# Minibinder mutations against an Actinomycetaceae HIT family protein

The binder covers a largely nonpolar surface on a HIT family protein from Actinomycetaceae. The target's N-terminal residues and first helix form this surface together with nearby strands and loops, which add several acidic side chains.

Target sequence: MSTVFEMIIDGQIPSKFIWADDQCVAISTIEPIEAGHTLVIPRQAIDKWTDLPPALLDHLFRVAQIIGRAQEQAFDVPRSAVIIAGFEVPHMHIHVVPAHTEAAVQLPRARAASDEELTVAAQSLREVLRQSGYEQHVPLELGSPRVS

Starting binder, 68 residues: NNKTDEEKKEAAFKSLKEYLEKLRAKGLTSPEKIAKKLHGYLRWLMLWLKLDFTPEDLDEFVARVRSS

In silico complex, binder last:
Amino acid sequence: MSTVFEMIIDGQIPSKFIWADDQCVAISTIEPIEAGHTLVIPRQAIDKWTDLPPALLDHLFRVAQIIGRAQEQAFDVPRSAVIIAGFEVPHMHIHVVPAHTEAAVQLPRARAASDEELTVAAQSLREVLRQSGYEQHVPLELGSPRVS
Amino acid sequence: NNKTDEEKKEAAFKSLKEYLEKLRAKGLTSPEKIAKKLHGYLRWLMLWLKLDFTPEDLDEFVARVRSS
């Protein structure tokens, strides 16, 4: 089965990559709740987060934590919020959202953003990650998951 | 990618058909619940493929599934 996120990872659907490693990627969502709203997505298409193998679960949350700290720095927000839902996509993903208020956890507040807005936010996060010692996990080009 | 809009829609419909098969294999039989899930996923597929999502797209999918 090929999910929308597998198609993105395989290069069939364009996206903006913030992080890549052997187990997961992180990309901009195209309907952010806030600028910098990021999806952490396992390469393995597992439907429900409650079915994740423990080691993969640990890794995904470690990456989400790294992304969240980068968001706090890049966007000067008091918190990074985390949401896992997955009602519409059979491929679990972690929403990591720069949060000024609790409005950041209201998924229906997601709105389409321009390519320019998404690019600026993604590049801000990528730069913070490079400066924080994670440059080996920041893809070489925005539109590809390739790190080398 | 240099895919045309029609090629993108074909990929979306293939993924949506696989999702429908998975829903049925898990025992979901309610037409209303199935339609809601298909609508939500197709919206996501079209959004990420940068295709306009219109009310006719789900009807087109249903027609293709019936003809296959």

All structures and binding effects described here are computed, and none has been measured.

The binder's first helix initially meets target Met1, Ser2, Asp47 and Pro90. Its second helix covers target Val4, Ile8, Ile13, Ile30 and Val89 and reaches Glu31 and Glu88. Each variant is built on and compared with the reference, meaning the best design so far. Mutations always refer to the binder.

## 1. Glu18Leu, Lys26Ile, Leu49Lys

Here is what Glu18Leu, Lys26Ile and Leu49Lys do to the starting binder: they sharply lower its predicted affinity. In the reference, binder Glu18 hydrogen-bonds to the backbone of target Ser2, Lys26 pairs with target Asp47, and Leu49 rests on target Ile13.

The variant cannot be placed reliably on the target. Removing two polar links while putting a charge at a nonpolar contact is a plausible cause.

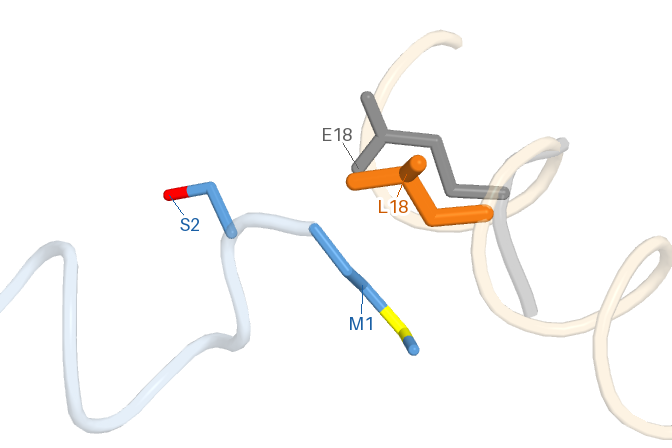
Glu18Leu is laid onto the reference pose, with the old side chain gray, the new one orange, and target Met1 and Ser2 blue. These views use one predicted model apiece and draw its polar contacts as dashes; the text counts only contacts that most of the models share.

## 2. Ser15Lys, Lys22His, Trp44Asn

Ser15Lys, Lys22His and Trp44Asn are evaluated together, and the predicted effect on binding is unfavorable. Binder position 15 trades a hydrogen bond to the target Ser2 backbone for contact with target Met7, while His22 stays against target Met1. Binder Asn44 still touches target Val89 but loses the tryptophan's hold on target Glu88.

Binder Glu18 and Lys26 also lose their partners, so the damage seems spread across both helices.

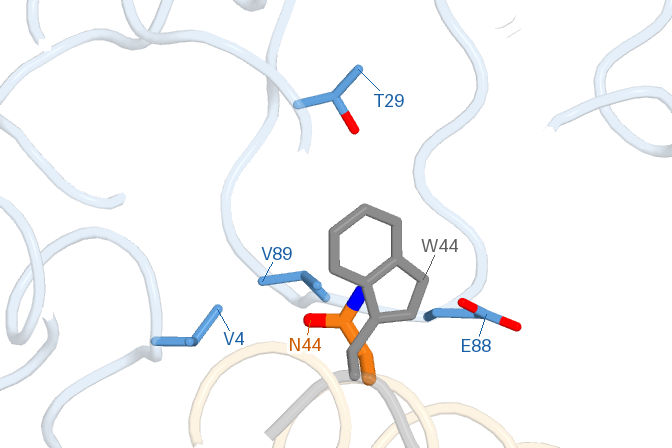
Trp44Asn is shown with target Val4, Thr29, Glu88 and Val89.

## 3. Asn1Tyr, Trp44Tyr

What Asn1Tyr and Trp44Tyr do to predicted binding is essentially nothing, and neither is kept. Binder Tyr1 settles against target Pro14. Binder Tyr44 gives up target Glu88 but keeps Val89 and adds Val4 and Phe5, while binder Arg43 loses its salt bridge to target Glu31. New nonpolar packing may offset the lost polar links.

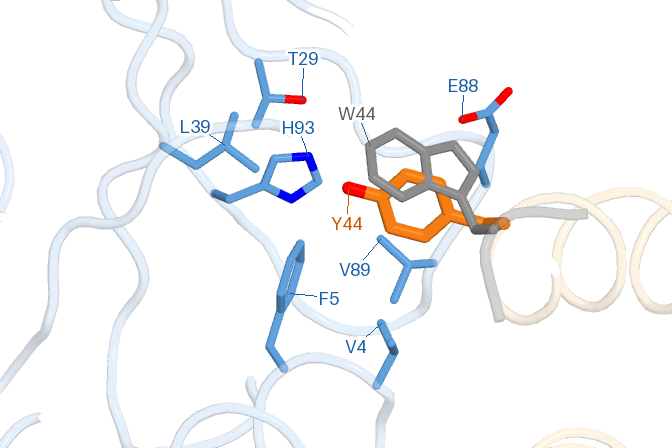
Trp44Tyr is shown among target residues including Val4, Phe5, Glu88 and Val89.

## 4. Glu18Lys, Leu45His, Leu47Glu

With Glu18Lys, Leu45His and Leu47Glu, the binder is predicted to bind far less tightly. In the reference, binder Leu45 covers target Val4, and Leu47 lies against target Ile30 and Glu31.

No dependable arrangement emerges for the variant. Both leucine sites become more polar, and the new glutamate could repel target Glu31. The charge reversal at binder position 18 may also contribute.

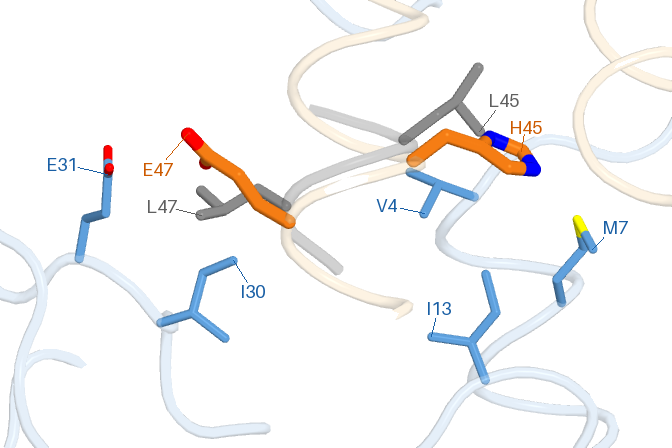
Leu47Glu and Leu45His are shown with target Val4, Met7, Ile13, Ile30 and Glu31.

## 5. Asn1Ala, Glu18Arg, Leu45Ala

According to the prediction, Asn1Ala, Glu18Arg and Leu45Ala make the binder much worse at holding the target. Its position becomes uncertain, so only the old contacts offer clues. Binder Asn1 merely grazes target Gly11. The likelier causes are alanine's short reach toward target Val4 and the loss of the glutamate that bonds to target Ser2.

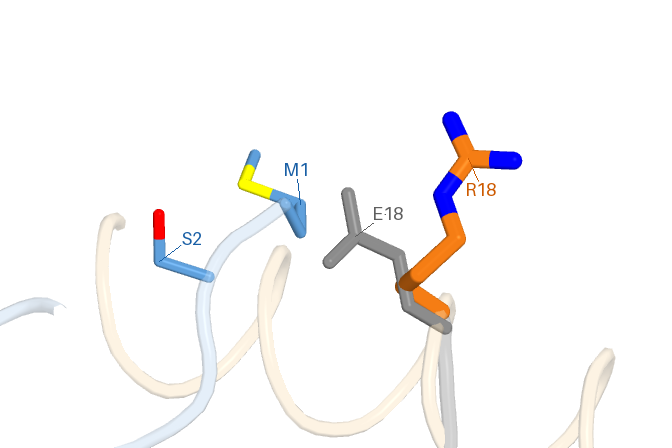
Glu18Arg is shown beside target Met1 and Ser2.

## 6. Lys3Ser, Lys37Leu, Trp48Val

The Lys3Ser, Lys37Leu and Trp48Val variant, modelled against the target, shows a large loss in affinity. It yields no trustworthy complex.

In the reference, neither lysine has much contact with the target, whereas binder Trp48 nestles among target Val4, Phe5, Ile8, Ile27, Thr29 and Ile30. Valine is probably too small to fill this hydrophobic site, although the mutation is not tested alone.

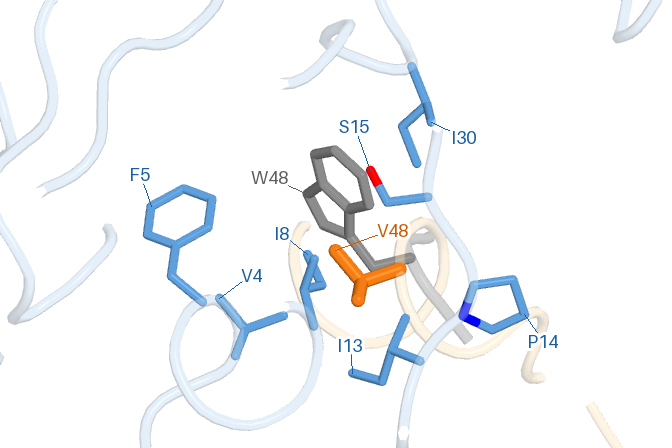
Trp48Val is laid onto the reference pose near target residues including Val4, Phe5, Ile8 and Ile30.

## 7. Lys26Arg, Trp44Val

Here is what Lys26Arg and Trp44Val do: they greatly raise predicted affinity, and the variant becomes the reference. Binder Arg26 preserves the salt bridge to target Asp47. Binder Val44 loses the hydrogen bond to target Glu88 but still lies against Glu88 and Val89, and binder Tyr41 now touches target Glu88 too.

A compact side chain may let the second helix seat better, and arginine may pair more effectively with the aspartate. Their contributions cannot be separated.

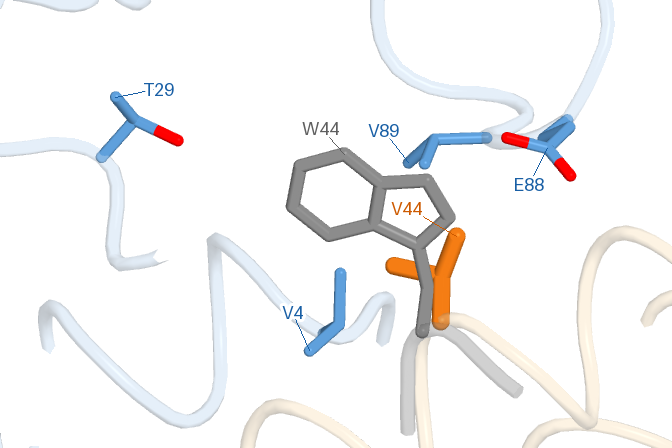
Trp44Val is shown with target Val4, Thr29, Glu88 and Val89.

## 8. Arg26Glu, Tyr41Asp, Leu49Phe

Arg26Glu, Tyr41Asp and Leu49Phe are evaluated for their effect on binding, and the prediction is strongly unfavorable. The variant has no clear placement.

Glutamate at binder position 26 would face a like charge in target Asp47. Binder Tyr41 hydrogen-bonds to the target Val4 backbone and contacts target Val4, Glu88, Val89 and Pro90, a role that a short, charged aspartate is unlikely to fill. The effect of phenylalanine near target Ile13 is unresolved.

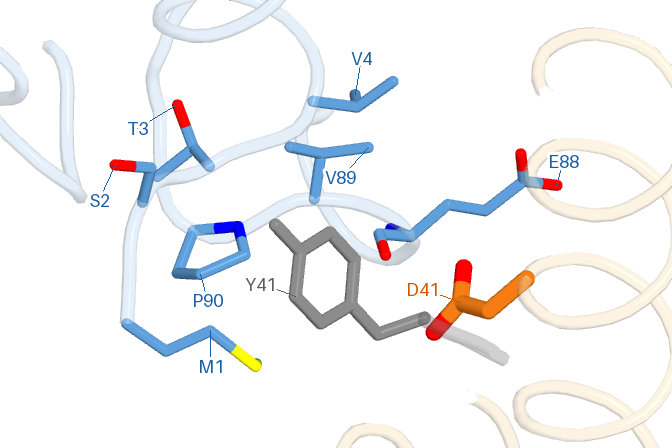
Tyr41Asp is shown with target residues including Val4, Glu88, Val89 and Pro90.

## 9. Lys3Met, Lys14Asp, Lys22Met

What Lys3Met, Lys14Asp and Lys22Met do to predicted binding is improve it, and all three join the reference. Binder Met3, in the N-terminal loop, rests on target Gln12, which lysine only brushes. In the first helix, binder position 22 shifts from target Met1 to Asp47 and Pro90, while binder Asp14 has no lasting partner.

Methionine's flexible, nonpolar chain plausibly suits the proline ring, but the gain belongs to the set.

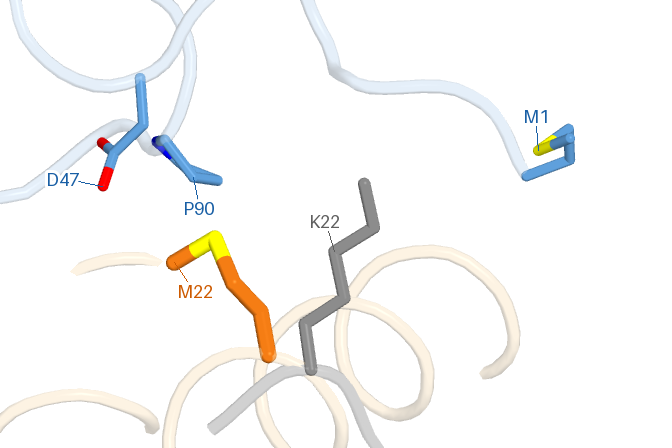
Lys22Met is shown with target Met1, Asp47 and Pro90.

## 10. Asn1Ser, Leu42Thr, Met46Phe

With Asn1Ser, Leu42Thr and Met46Phe, the binder is expected to bind about as tightly, so the reference stands. Binder Ser1 forms a backbone-to-backbone hydrogen bond with target Gly11, and binder positions 42 and 46 make no consistent target contact before or after.

Elsewhere, binder Arg43 loses the salt bridge it has to target Glu88 in the reference, and binder Leu47 leaves target Glu31. These changes may cancel, or each may matter little.

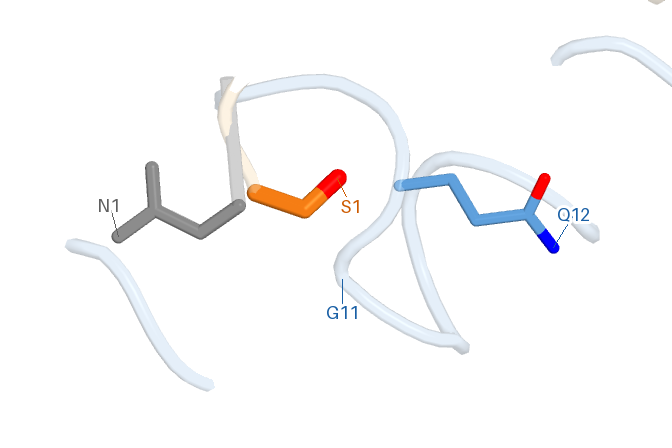
Asn1Ser is shown beside target Gly11 and Gln12.

## 11. Glu18Trp, Arg43Ile, Leu45Glu

According to the prediction, Glu18Trp, Arg43Ile and Leu45Glu leave the binder far less able to hold the target. No reliable complex results.

Isoleucine cannot replace the salt bridges from binder Arg43 to target Glu31 and Glu88. Binder Glu45 would put a charge against target Val4, and Trp18 might crowd target Met1. Any of these could contribute.

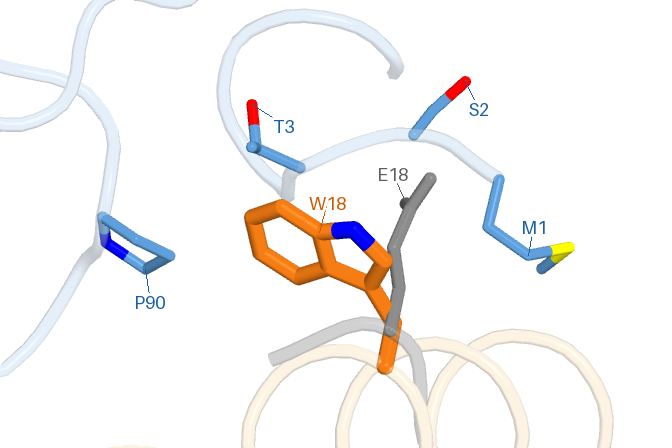
Glu18Trp is shown with target Met1, Ser2, Thr3 and Pro90.

## 12. Met22Lys, Arg26Lys, Val44Trp

The Met22Lys, Arg26Lys and Val44Trp variant, which restores three starting residues, shows a large loss in computed affinity. Binder Trp44 regains its hydrogen bond to target Glu88, but neither lysine maintains the contacts that binder Met22 and Arg26 make around target Asp47 and Pro90. The recovered bond apparently cannot make up for the other changes.

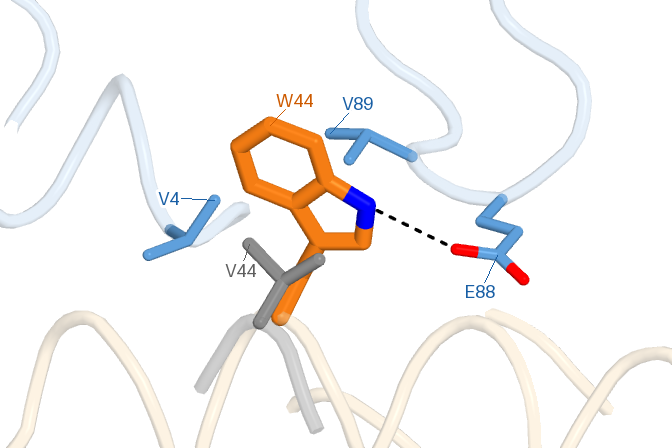
Val44Trp is shown with target Val4, Glu88 and Val89.

## 13. Ser30Asp, Ser67Ala

Here is what Ser30Asp and Ser67Ala do: they leave predicted affinity about the same, and neither is carried forward. Binder position 30 lies in a loop and position 67 in the third helix. Neither engages the target steadily in either design, which fits the result.

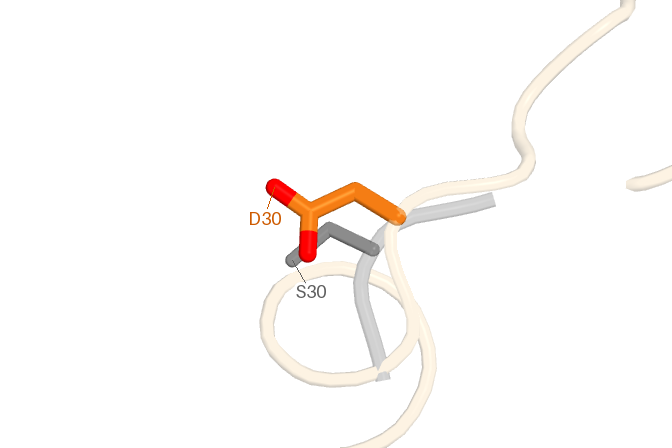
Ser30Asp is shown with no target residue close enough to draw.

## 14. Arg26Lys, Leu45Ala, Leu49Phe

Arg26Lys, Leu45Ala and Leu49Phe are evaluated as a set, and the computed effect on binding is strongly unfavorable. Binder Lys26 keeps the salt bridge to target Asp47 but lacks arginine's packing there. Binder Ala45 scarcely reaches target Val4, and Tyr41 loses target Glu88.

Binder Phe49 adds target Met7 to its contact with Ile13, and Trp48 picks up target Phe5, yet these gains do not compensate. Uncovering target Val4 is a plausible cause, though not an isolated one.

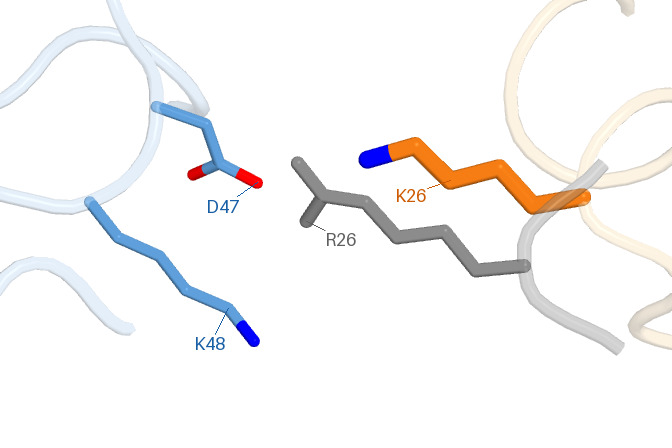
Arg26Lys is shown beside target Asp47 and Lys48.

## 15. Glu18Ser, Lys50Gly

What Glu18Ser and Lys50Gly do to modelled binding is essentially nothing, and the reference stays. Binder Glu18 lies against target Met1 and hydrogen-bonds to its backbone, whereas serine only skims it. Binder position 50 has no regular partner either way.

The glutamate therefore seems dispensable here. Earlier losses involving position 18 may reflect the accompanying mutations or the larger replacements.

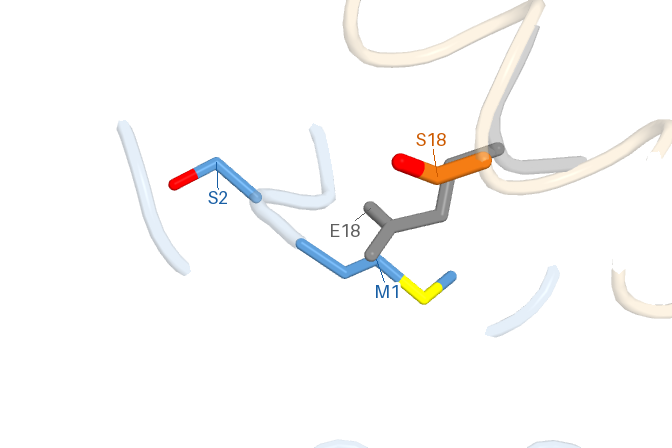
Glu18Ser is shown beside target Met1 and Ser2.

## 16. Tyr41Gln, Arg43His

With Tyr41Gln and Arg43His, the binder is predicted to bind much less tightly. Binder Gln41 loses the hydrogen bond to the target Val4 backbone and makes only glancing contact with target Glu88, Val89 and Pro90. Binder His43 keeps neither salt bridge to target Glu31 and Glu88. The loss of aromatic packing, polar links or both could explain the drop.

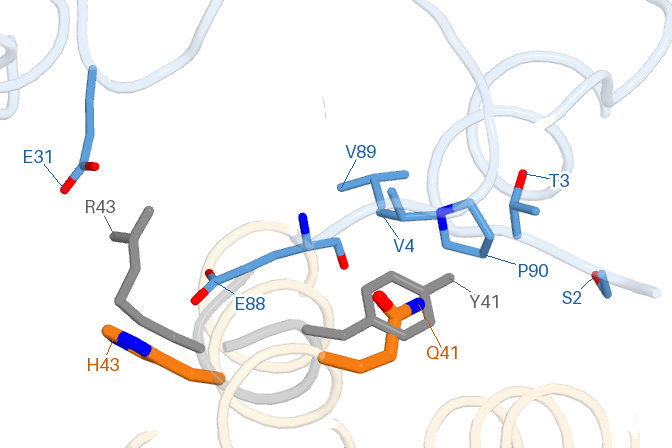
Tyr41Gln and Arg43His are shown with target residues including Val4, Glu31, Glu88, Val89 and Pro90.

## The resulting design

The best design overall is variant 9, with predicted binding far better than the start. It carries Lys3Met, Lys14Asp, Lys22Met, Lys26Arg and Trp44Val.

Final sequence: NNMTDEEKKEAAFDSLKEYLEMLRARGLTSPEKIAKKLHGYLRVLMLWLKLDFTPEDLDEFVARVRSS

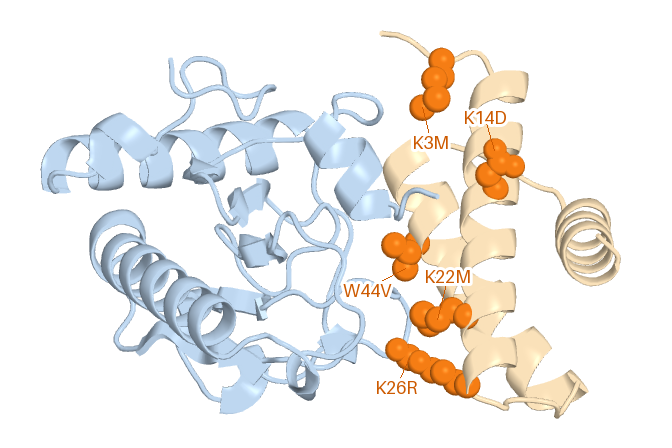
The whole final complex is shown with the target pale blue, the binder pale orange, and side chains that differ from the start as orange spheres.

## What this target wants from a binder

The predictions favor a hydrophobic face on the binder's second helix, although every variant combines mutations, so single-position preferences are inferences. A large aromatic, Trp48, fills the site around target Ile8, Ile27 and Ile30. Binder Tyr41 links the target Val4 backbone to the target loop from Glu88 to Pro90. Binder leucines 45, 47 and 49 cover target Val4, Ile30 and Ile13, respectively.

Compact valine at binder position 44 is favored together with Arg26, which pairs with target Asp47. Binder Arg43 supplies positive charge for target Glu31 and Glu88. Methionines at binder positions 3 and 22, introduced alongside Asp14, appear to suit target Gln12 and Pro90. Binder positions 1, 30, 42, 46, 50 and 67 tolerate some change, and position 18 accepts serine.

The predictions argue against shrinking binder Tyr41, Leu45 or Trp48, placing charges on the hydrophobic face, or removing the positive charges opposite the target's acidic residues.